Mutating a minibinder against a HEAT repeat protein

The starting design was a minibinder of 73 residues with three helices, aimed at a HEAT repeat domain-containing protein from Streptomycetaceae. The target sequence may represent a single domain of that protein.

Target: MSGLAEVGERADAELLWALTSHAVAAVRARAVAGLRALDVTDVARMRELLDDPAPGVVREAALALLPSARMLDERWLMRRLAARRPRQERVSAFRLLNAHEGLVRLRAAVALLDDPDDRLRYWARQSVERWRPTADVPRGSAEVGELLDRARLLDPYTVHRLKWEAGIKA

Starting design: SSAAFKGTLYDIAEILGNEPLAAYISDSYKQSVKDKAAIAAASSKKERKRLEKEAAESFAEQRRIVKEILVDG

In silico complex, binder last:
């Protein structure tokens, strides 16, 4: 299924990487999208693009990093979530923390439940409500219980259900 | 239609408003399709290998030119 257009695009990967430093933001963003389409995963280089001044470049870099989210340090991503940071940086960090799944997602979402940013607050509440423990989250985890206790501003029925699903006594 | 080839480099040339470069990239794709067809129709292994070498050299030169304009210039 690799069509004729894809035959030449591996050779284009290095050219596209060079174009992620181009002066024009639209060029940088399109180059990142192109690298994502080629499934070229250089996590370190793509991570640097999360600091691009252009919101479109940051968004494309975060999308490209989604399959590799677990390779990005949780503490580093949590620092990028700080309220003083630019909105595009905070949004991208939360997107990547959510893609971690498991405990990392829950910690990040609970931290934002009362965030002053309405959109991040709404997204965090939805993330907690739809949360499911992954295989690496121990049943009856004390940390999960403590995190869900901090989420009591949500619907109490929802919090009770999440505790049951995680093996935690109400 | 040729609209099926709207790769990343073509789009970048359009973002930059460089119509000659966009046309060059489109023509490079069209030539690659022709080269592949000629290789598939080759009457012998020796002719196929010759055509493959020529196509690879042509494509590499085309990409060198694109890189020179977009990155080096």
């Amino acid at each position: 299924m690799s069509g004729l257009a894809e035959v030449g695009e591996r050779a284009d990967a290095e050219l596209l990487w060079a174009l992620t430093s181009h002066a024009v933001a639209a060029v940088r963003a399109r180059a990142v999208a192109g690298l994502r389409a080629l499934d070229v995963t250089d996590v370190a280089r793509m991570r640097e693009l999360l600091d691009d001044p252009a919101p479109g470049v940051v968004r494309e870099a975060a999308l490209a990093l989604l399959p590799s989210a677990r390779m990005l340090d949780e503490r580093w991503l949590m620092r990028r979530l700080a309220a003083r940071r630019p909105r595009q940086e905070r949004v991208s960090a939360f997107r990547l923390l959510n893609a971690h799944e498991g405990l990392v997602r829950l910690r990040a979402a609970v931290a934002l439940l009362d965030d002053p940013d309405d959109r991040l607050r709404y997204w965090a509440r939805q993330s907690v409500e739809r949360w499911r423990p992954t295989a690496d989250v121990p049943r009856g985890s004390a940390e999960v219980g403590e995190l869900l206790d901090r989420a009591r501003l949500l619907d109490p029925y929802t919090v009770h259900r999440l505790k049951w699903e995680a093996g935690i006594k109400a | 239609s040729s609209a099926a080839f709207k790769g990343t480099l073509y789009d970048i040339a359009e973002i930059l408003g460089n119509e000659p470069l966009a046309a060059y990239i489109s023509d490079s794709y069209k030539q690659s399709v022709k080269d592949k067809a000629a290789i598939a129709a080759a009457s012998s292994k020796k002719e196929r290998k010759r055509l493959e070498k020529e196509a690879a050299e042509s494509f590499a030169e085309q990409r060198r030119i694109v890189k020179e304009i977009l990155v080096d210039g």

The binder sat on a mostly helical, largely nonpolar surface. From its first helix, Thr8, Leu9, Ile12, Ile15 and Leu16 covered a patch including the target's Leu15, Leu16, Val27 and Arg30. Thr8 also hydrogen-bonded to that arginine, and the binder's Asp11 formed a salt bridge with it. From the third helix, Lys67, Leu70 and Val71 lay along the target's Leu15, Ala18 and Leu19, while Arg63 paired with the target's Asp12.

All structures and binding outcomes here were predicted by computer, and none was measured. Each variant was built on, and compared with, the best design so far, called the template.

1. The first variant combined p.Ala4Val in the first helix with p.Ala23Lys in the second, where neither alanine had a steady hold on the target. It was predicted to bind better and became the template. Val4 reached the target's Ala37 and Leu38, while Lys23 stayed clear. The added nonpolar contact may have helped, but the two mutations were not separated here.

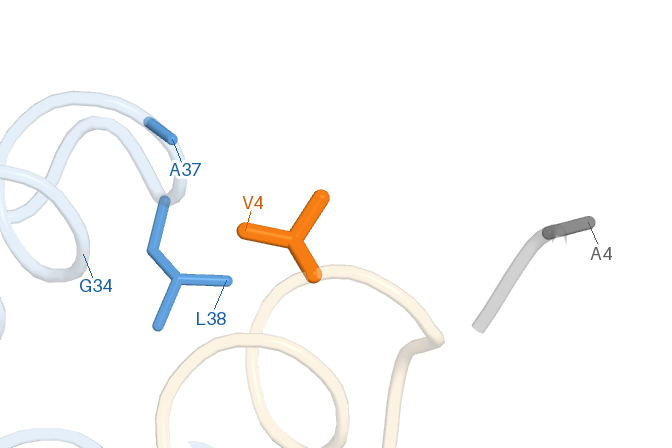
The p.Ala4Val site near the target's Gly34, Ala37 and Leu38, with the old binder laid onto the new pose, the old side chain gray, the new one orange and target residues blue. These views use one predicted model apiece and draw its polar contacts as dashes; a bond that most other predictions lack is treated as absent in the text.

2. In the third helix, p.Val71Ile enlarged a residue resting on the target's Ala18 and Leu19. Predicted affinity was about unchanged, so the template stayed. Ile71 also reached the target's Leu15, but the binder's Phe5 left the target's Leu38. The site apparently had room for another methyl group without rewarding it.

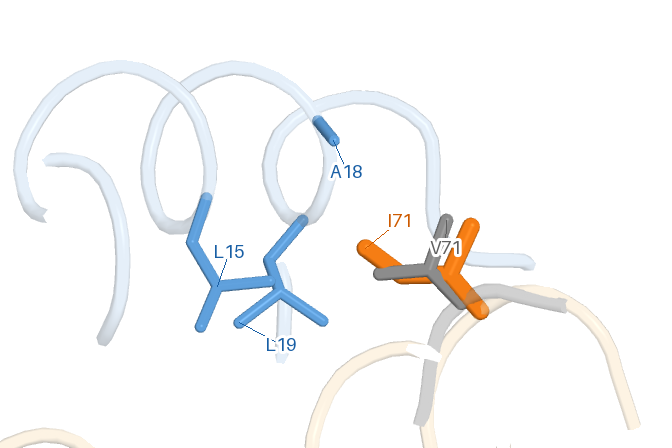
The mutation p.Val71Ile beside the target's Leu15, Ala18 and Leu19.

3. The mutation p.Arg48Lys altered a third-helix residue with no lasting target contact. The variant scored level with the template and was not kept. Lys48 also stood apart, and swapping positive side chains away from the interface presumably changed little.

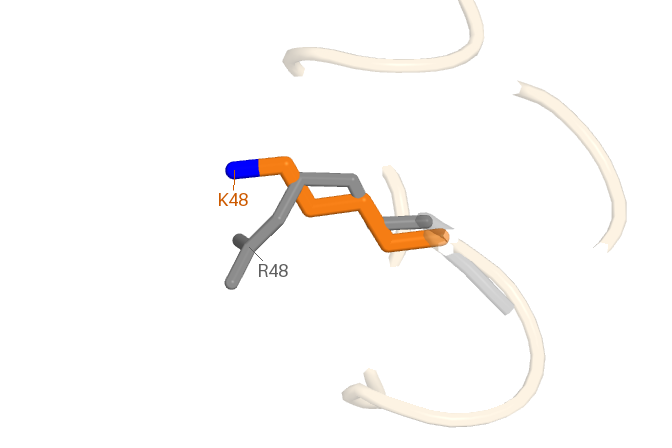
The mutation p.Arg48Lys, with no target residue close enough to draw.

4. Next came p.Leu16His with p.Leu70Tyr. In the template, the binder's Leu16 nestled against the target's Val27 and loop residues His22 and Val24, while Leu70 met the target's Leu19. Predicted affinity fell sharply, and both mutations were dropped. His16 only grazed the loop and lost Val27, whereas Tyr70 still met Leu19. A polar ring probably fitted poorly beside the valines, though the tyrosine may have contributed.

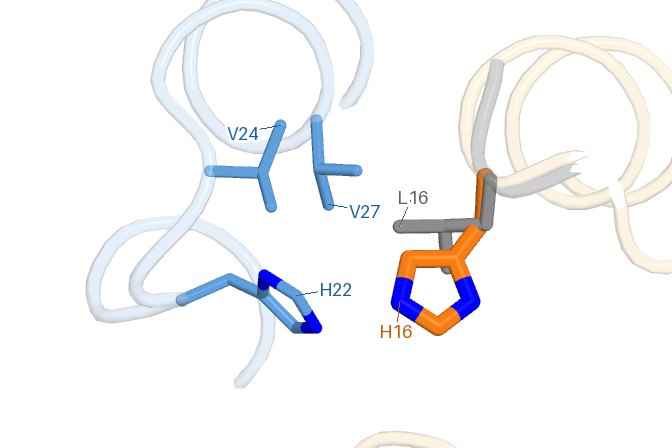
The mutation p.Leu16His near the target's His22, Val24 and Val27.

5. The pair p.Lys67Leu and p.Leu70Ala changed third-helix residues lying on the target's Leu15 and Leu19, respectively. This variant scored far below the template. Leu67 kept its partner, but Ala70 lost Leu19 and instead made a backbone hydrogen bond to the target's His22. The binder's Val71 also slipped off the target's Ala18, among other shifts. Removing most of the side chain at 70 plausibly left a hydrophobic gap.

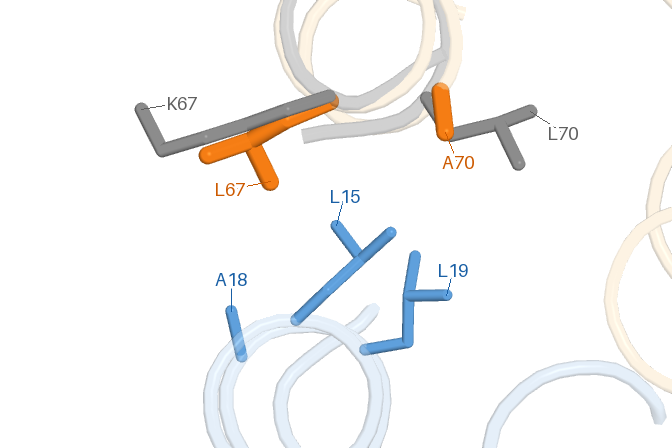
The mutations p.Leu70Ala and p.Lys67Leu by the target's Leu15, Ala18 and Leu19.

6. Within the first helix, p.Leu9Met replaced a contact with the target's Leu15, and p.Leu16Phe replaced the leucine against its His22, Val24 and Val27. The variant was predicted to bind much worse. Met9 spread across the target's Leu15, Leu16 and Leu19, while the binder's Leu70 lost Leu19. Phe16 retained only His22. Either the methionine crowded its neighbor or the ring fitted badly beside the valines, and both may have happened.

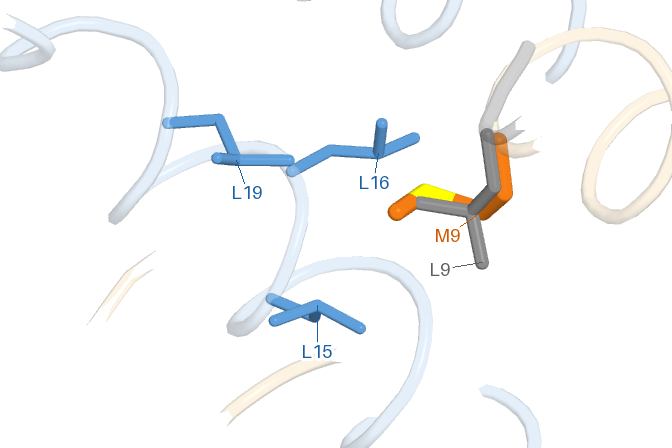
The mutation p.Leu9Met with the target's Leu15, Leu16 and Leu19.

7. With p.Val4Leu, the residue against the target's Ala37 and Leu38 grew longer. Predicted affinity held steady, and valine stayed. Leu4 touched the same partners, suggesting that extra length found nothing more to bury.

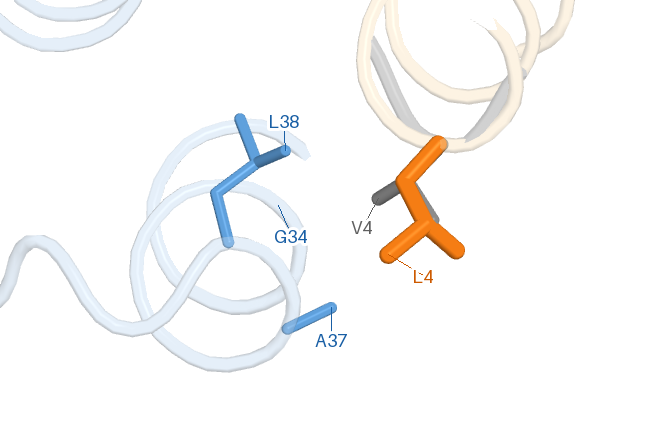
The mutation p.Val4Leu near the target's Gly34, Ala37 and Leu38.

8. In the third helix, p.Phe59Arg replaced an aromatic residue that had no steady target contact. The variant scored above the template and took its place. Arg59 merely brushed the target's Leu4, Ala5 and Gly8, and the binder's Phe5 lost the target's Leu38. These contacts did not explain the gain, although a charged side chain may have suited a partly exposed site.

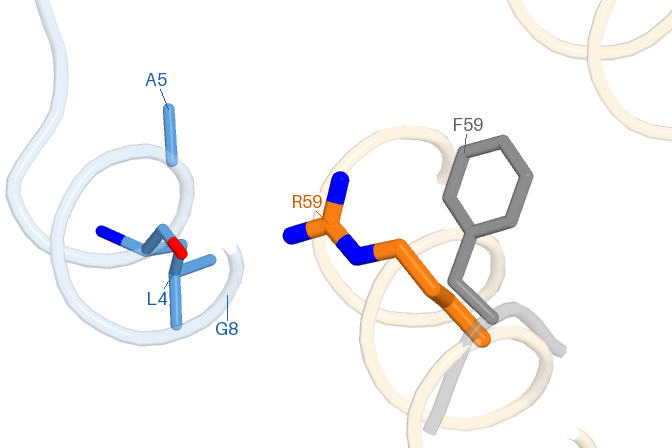
The mutation p.Phe59Arg near the target's Leu4, Ala5 and Gly8.

9. On this template, p.Leu9Met was paired with p.Leu16Tyr. As before, Leu9 had met the target's Leu15, and the binder's Leu16 had met His22, Val24 and Val27. Predicted affinity fell steeply. Met9 added the target's Leu19, which Leu70 again lost, and Tyr16 kept only His22. Every ring tried at 16 had lost Val27, pointing to a shape mismatch, though each came with another mutation.

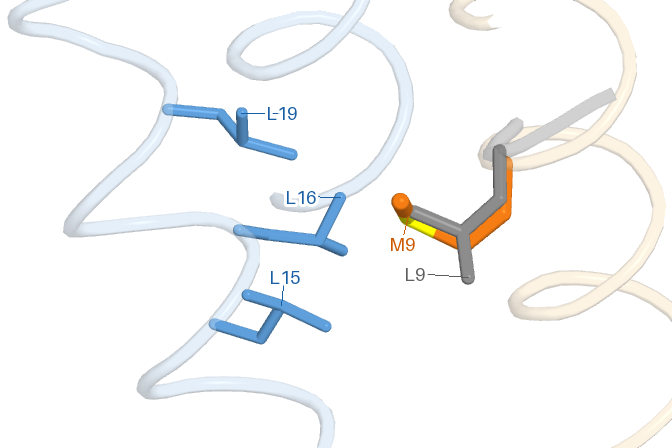
The mutation p.Leu9Met alongside the target's Leu15, Leu16 and Leu19.

10. The mutation p.Asp11Tyr removed the first-helix acid that lay against the target's Arg30 and formed a salt bridge with it. The variant was predicted to bind about as well as the template, which was retained. Tyr11 still leaned on Arg30. Aromatic rings pack well against arginine, which may have offset the lost charge pair.

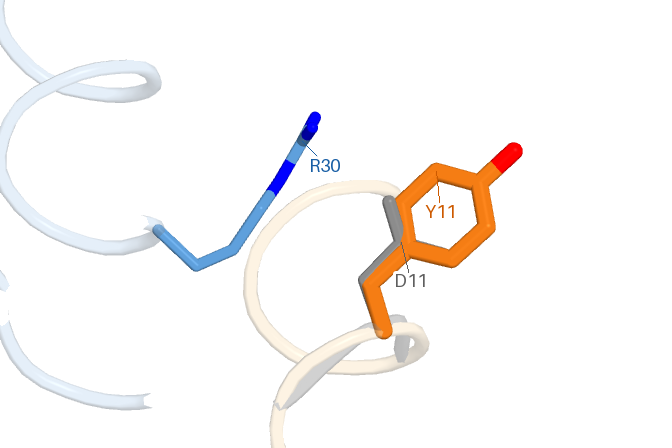
The mutation p.Asp11Tyr beside the target's Arg30.

11. At the binder's N-terminus, p.Ser1Tyr replaced a loop residue that just skimmed the target's Leu38. Predicted affinity fell, and serine stayed. Tyr1 found no steady partner. The binder's Phe5 regained the target's Leu38, while its Leu16 lost the target's His22, so the bulkier end may have shifted the first helix.

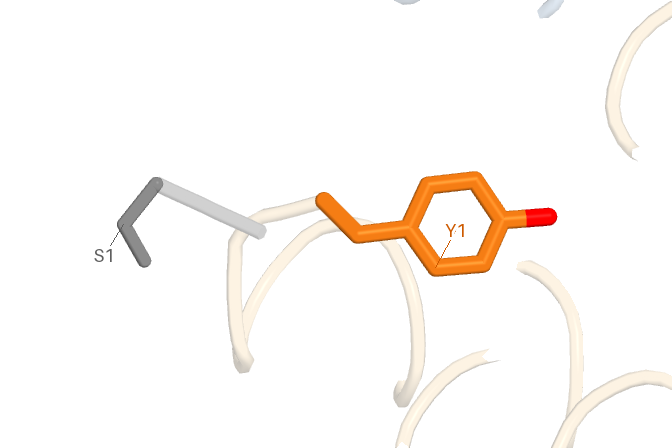
The p.Ser1Tyr site, with the old binder laid onto the new pose and no target residue close enough to draw.

12. Both p.Phe5Gln and p.Ile15Gly lay in the first helix. Phe5 had covered the target's Asp12, Leu15 and Leu16, and Ile15 its Ala26 and Arg30. The variant scored far below the template. Gln5 kept only Asp12, Gly15 had no steady contact, and the binder's Thr8, Ile12 and Leu16 each lost packing. Stripping nonpolar surface probably loosened the whole helix, which glycine could also have destabilized.

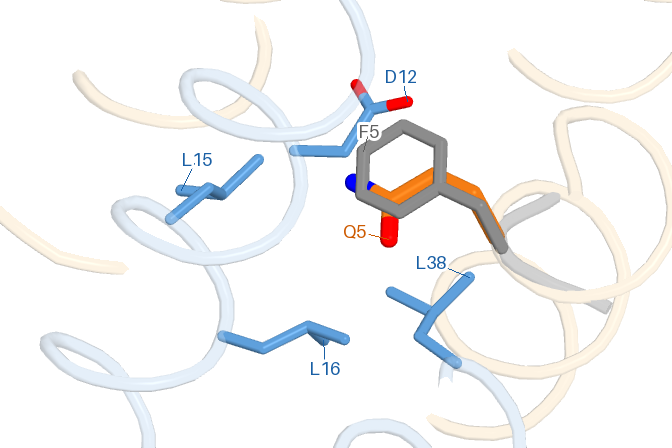
The mutation p.Phe5Gln with the target's Asp12, Leu15, Leu16 and Leu38.

13. Here p.Val4Ala reversed the mutation facing the target's Ala37 and Leu38, while p.Lys53Glu changed a third-helix residue grazing its Leu4. Predicted affinity barely moved, and neither was adopted. Ala4 and Glu53 made only faint contact, but the binder's Phe5 picked up the target's Leu38 and Arg63 packed against its Asp12. Valine thus seemed dispensable in this setting, leaving the source of the first variant's gain uncertain.

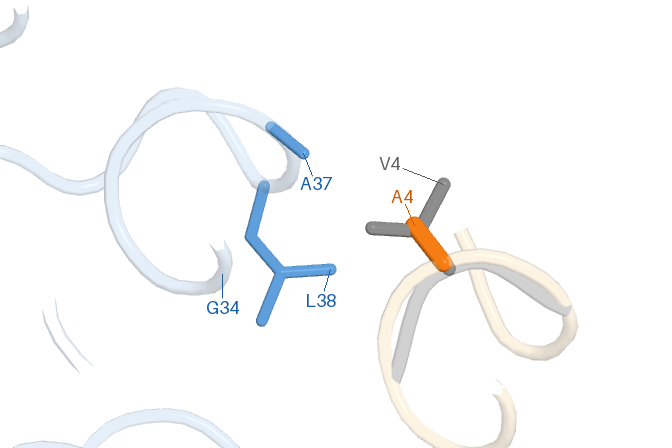
The mutation p.Val4Ala near the target's Gly34, Ala37 and Leu38.

14. The mutation p.Ser32His, at a second-helix site away from the target, accompanied p.Lys67Tyr, where lysine lay on the target's Leu15. The variant scored about even with the template and was set aside. His32 made no steady contact, and Tyr67 kept Leu15. A ring could apparently stand in for the lysine's hydrocarbon stem.

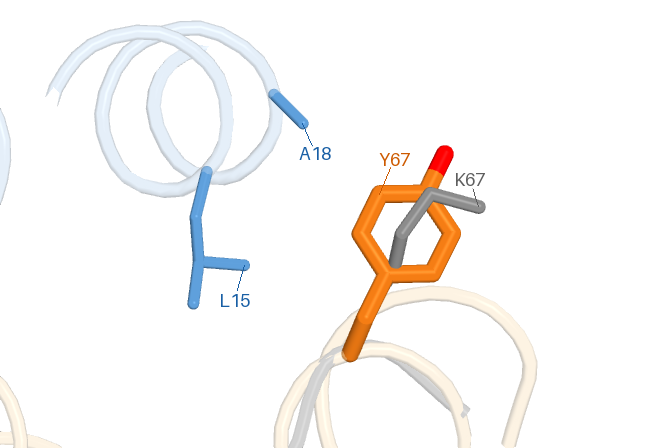
The mutation p.Lys67Tyr by the target's Leu15 and Ala18.

15. Then p.Ile15Leu was combined with p.Leu70Tyr. Ile15 had rested on the target's Ala26 and Arg30, and Leu70 on its Leu19. The variant was predicted to bind far worse. Both new residues kept those partners, yet the binder's Ile12 lost the target's Ala31 and its Leu16 lost His22. Altered branching at 15 or extra bulk at 70 may have unseated the first helix.

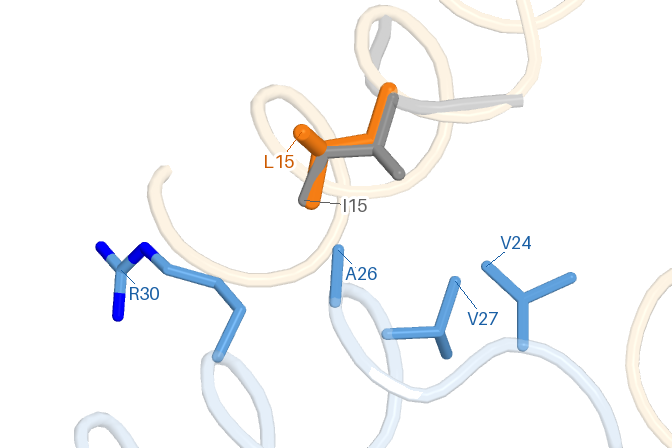
The mutation p.Ile15Leu with the target's Val24, Ala26, Val27 and Arg30.

16. A charge reversal, p.Glu14Lys, changed a first-helix residue with no stable target partner. Predicted affinity was essentially the same, and the template stood. Lys14 also made no lasting contact, so charge here probably mattered little.

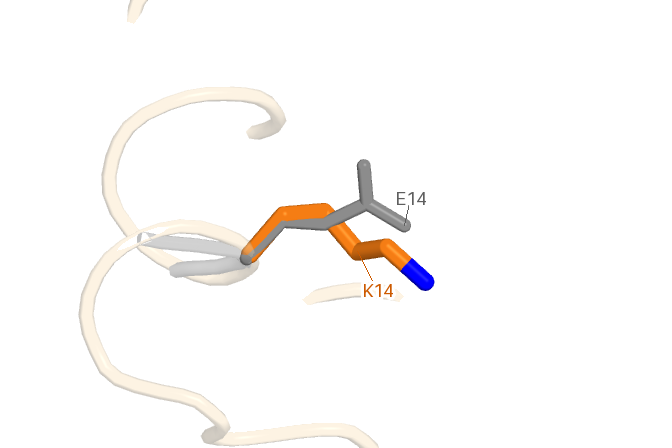
The mutation p.Glu14Lys, with no target residue near enough to show.

17. The variant carrying p.Ser1Ile and p.Lys67Val altered the serine skimming the target's Leu38 and the lysine on its Leu15. It scored below the template. Ile1 lacked steady contact, while Val67 kept Leu15. The binder's Arg63 gained a hydrogen bond to the target's Gly8 backbone, Phe5 traded the target's Leu15 for Leu38, and the binder's Leu16 lost His22. The resemblance to p.Ser1Tyr suggested bulk at position 1 as a cause, without excluding the valine.

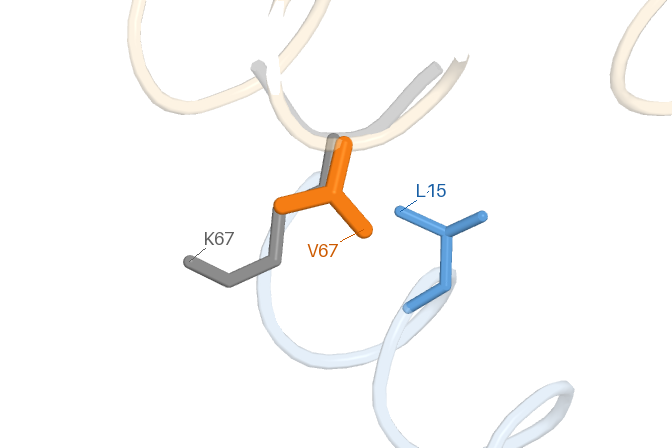
The mutation p.Lys67Val beside the target's Leu15.

18. In the first helix, p.Leu9Glu replaced the leucine on the target's Leu15, and p.Asp11Asn neutralized the partner of its Arg30. Predicted affinity fell a long way. Glu9 still touched Leu15 but sat close to the target's negatively charged Asp12, and Asn11 scarcely reached Arg30. The binder's Val4, Thr8 and Ile12 also lost contacts. Repulsion at a nonpolar site was a likely cause, perhaps compounded because asparagine offered Arg30 neither charge nor an aromatic ring.

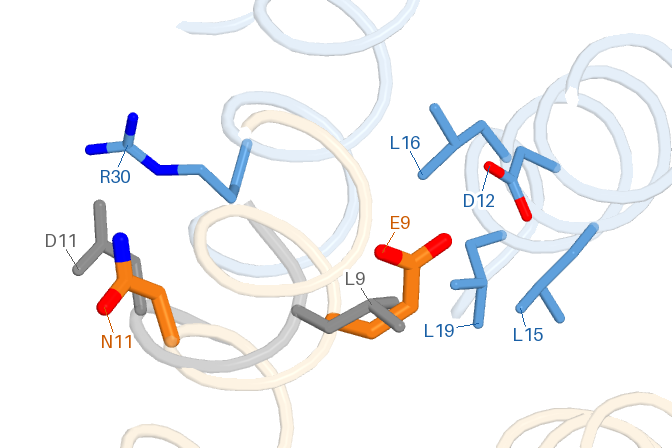
The mutations p.Leu9Glu and p.Asp11Asn with the target's Asp12, Leu15, Leu16, Leu19 and Arg30.

The best design was variant 8, carrying p.Ala4Val, p.Ala23Lys and p.Phe59Arg. It was predicted to bind far better than the starting design, with a confidently modelled interface.

Final design: SSAVFKGTLYDIAEILGNEPLAKYISDSYKQSVKDKAAIAAASSKKERKRLEKEAAESRAEQRRIVKEILVDG

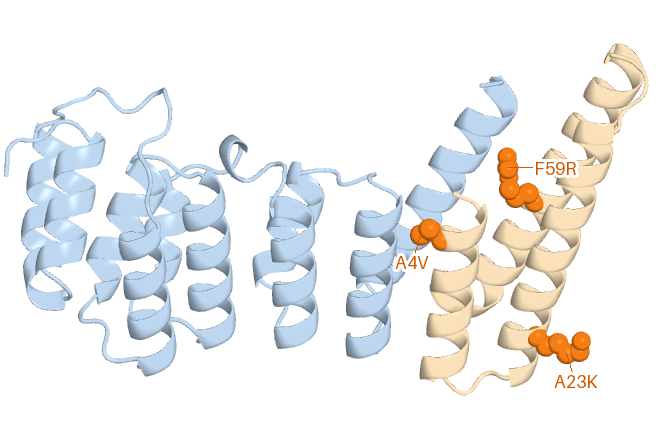
The whole final complex, with the target pale blue, the binder pale orange and side chains that differ from the start as orange spheres.

The predictions favored a closely fitted nonpolar face on the binder's first helix. Phe5 and Leu9 covered the target's leucine patch, Ile12 and Ile15 lay around its Ala26, Val27 and Ala31, and the binder's Leu16 fitted beside its His22, Val24 and Val27. The target's Arg30 took a hydrogen bond from Thr8 and accepted either aspartate or tyrosine at binder position 11. On the third helix, the favored design paired Arg63 with the target's Asp12, laid Val66, Lys67, Leu70 and Val71 along its Leu15, Ala18 and Leu19, and had arginine rather than phenylalanine at 59. Binder positions 4, 67 and 71 allowed some variation in size.

The predictions disfavored bulk at binder position 1. They also argued against rings at 16, methionine or an acid at 9, glutamine at 5, and departures from Ile15 or Leu70, although those mutations were tested only in pairs and their individual costs remained uncertain.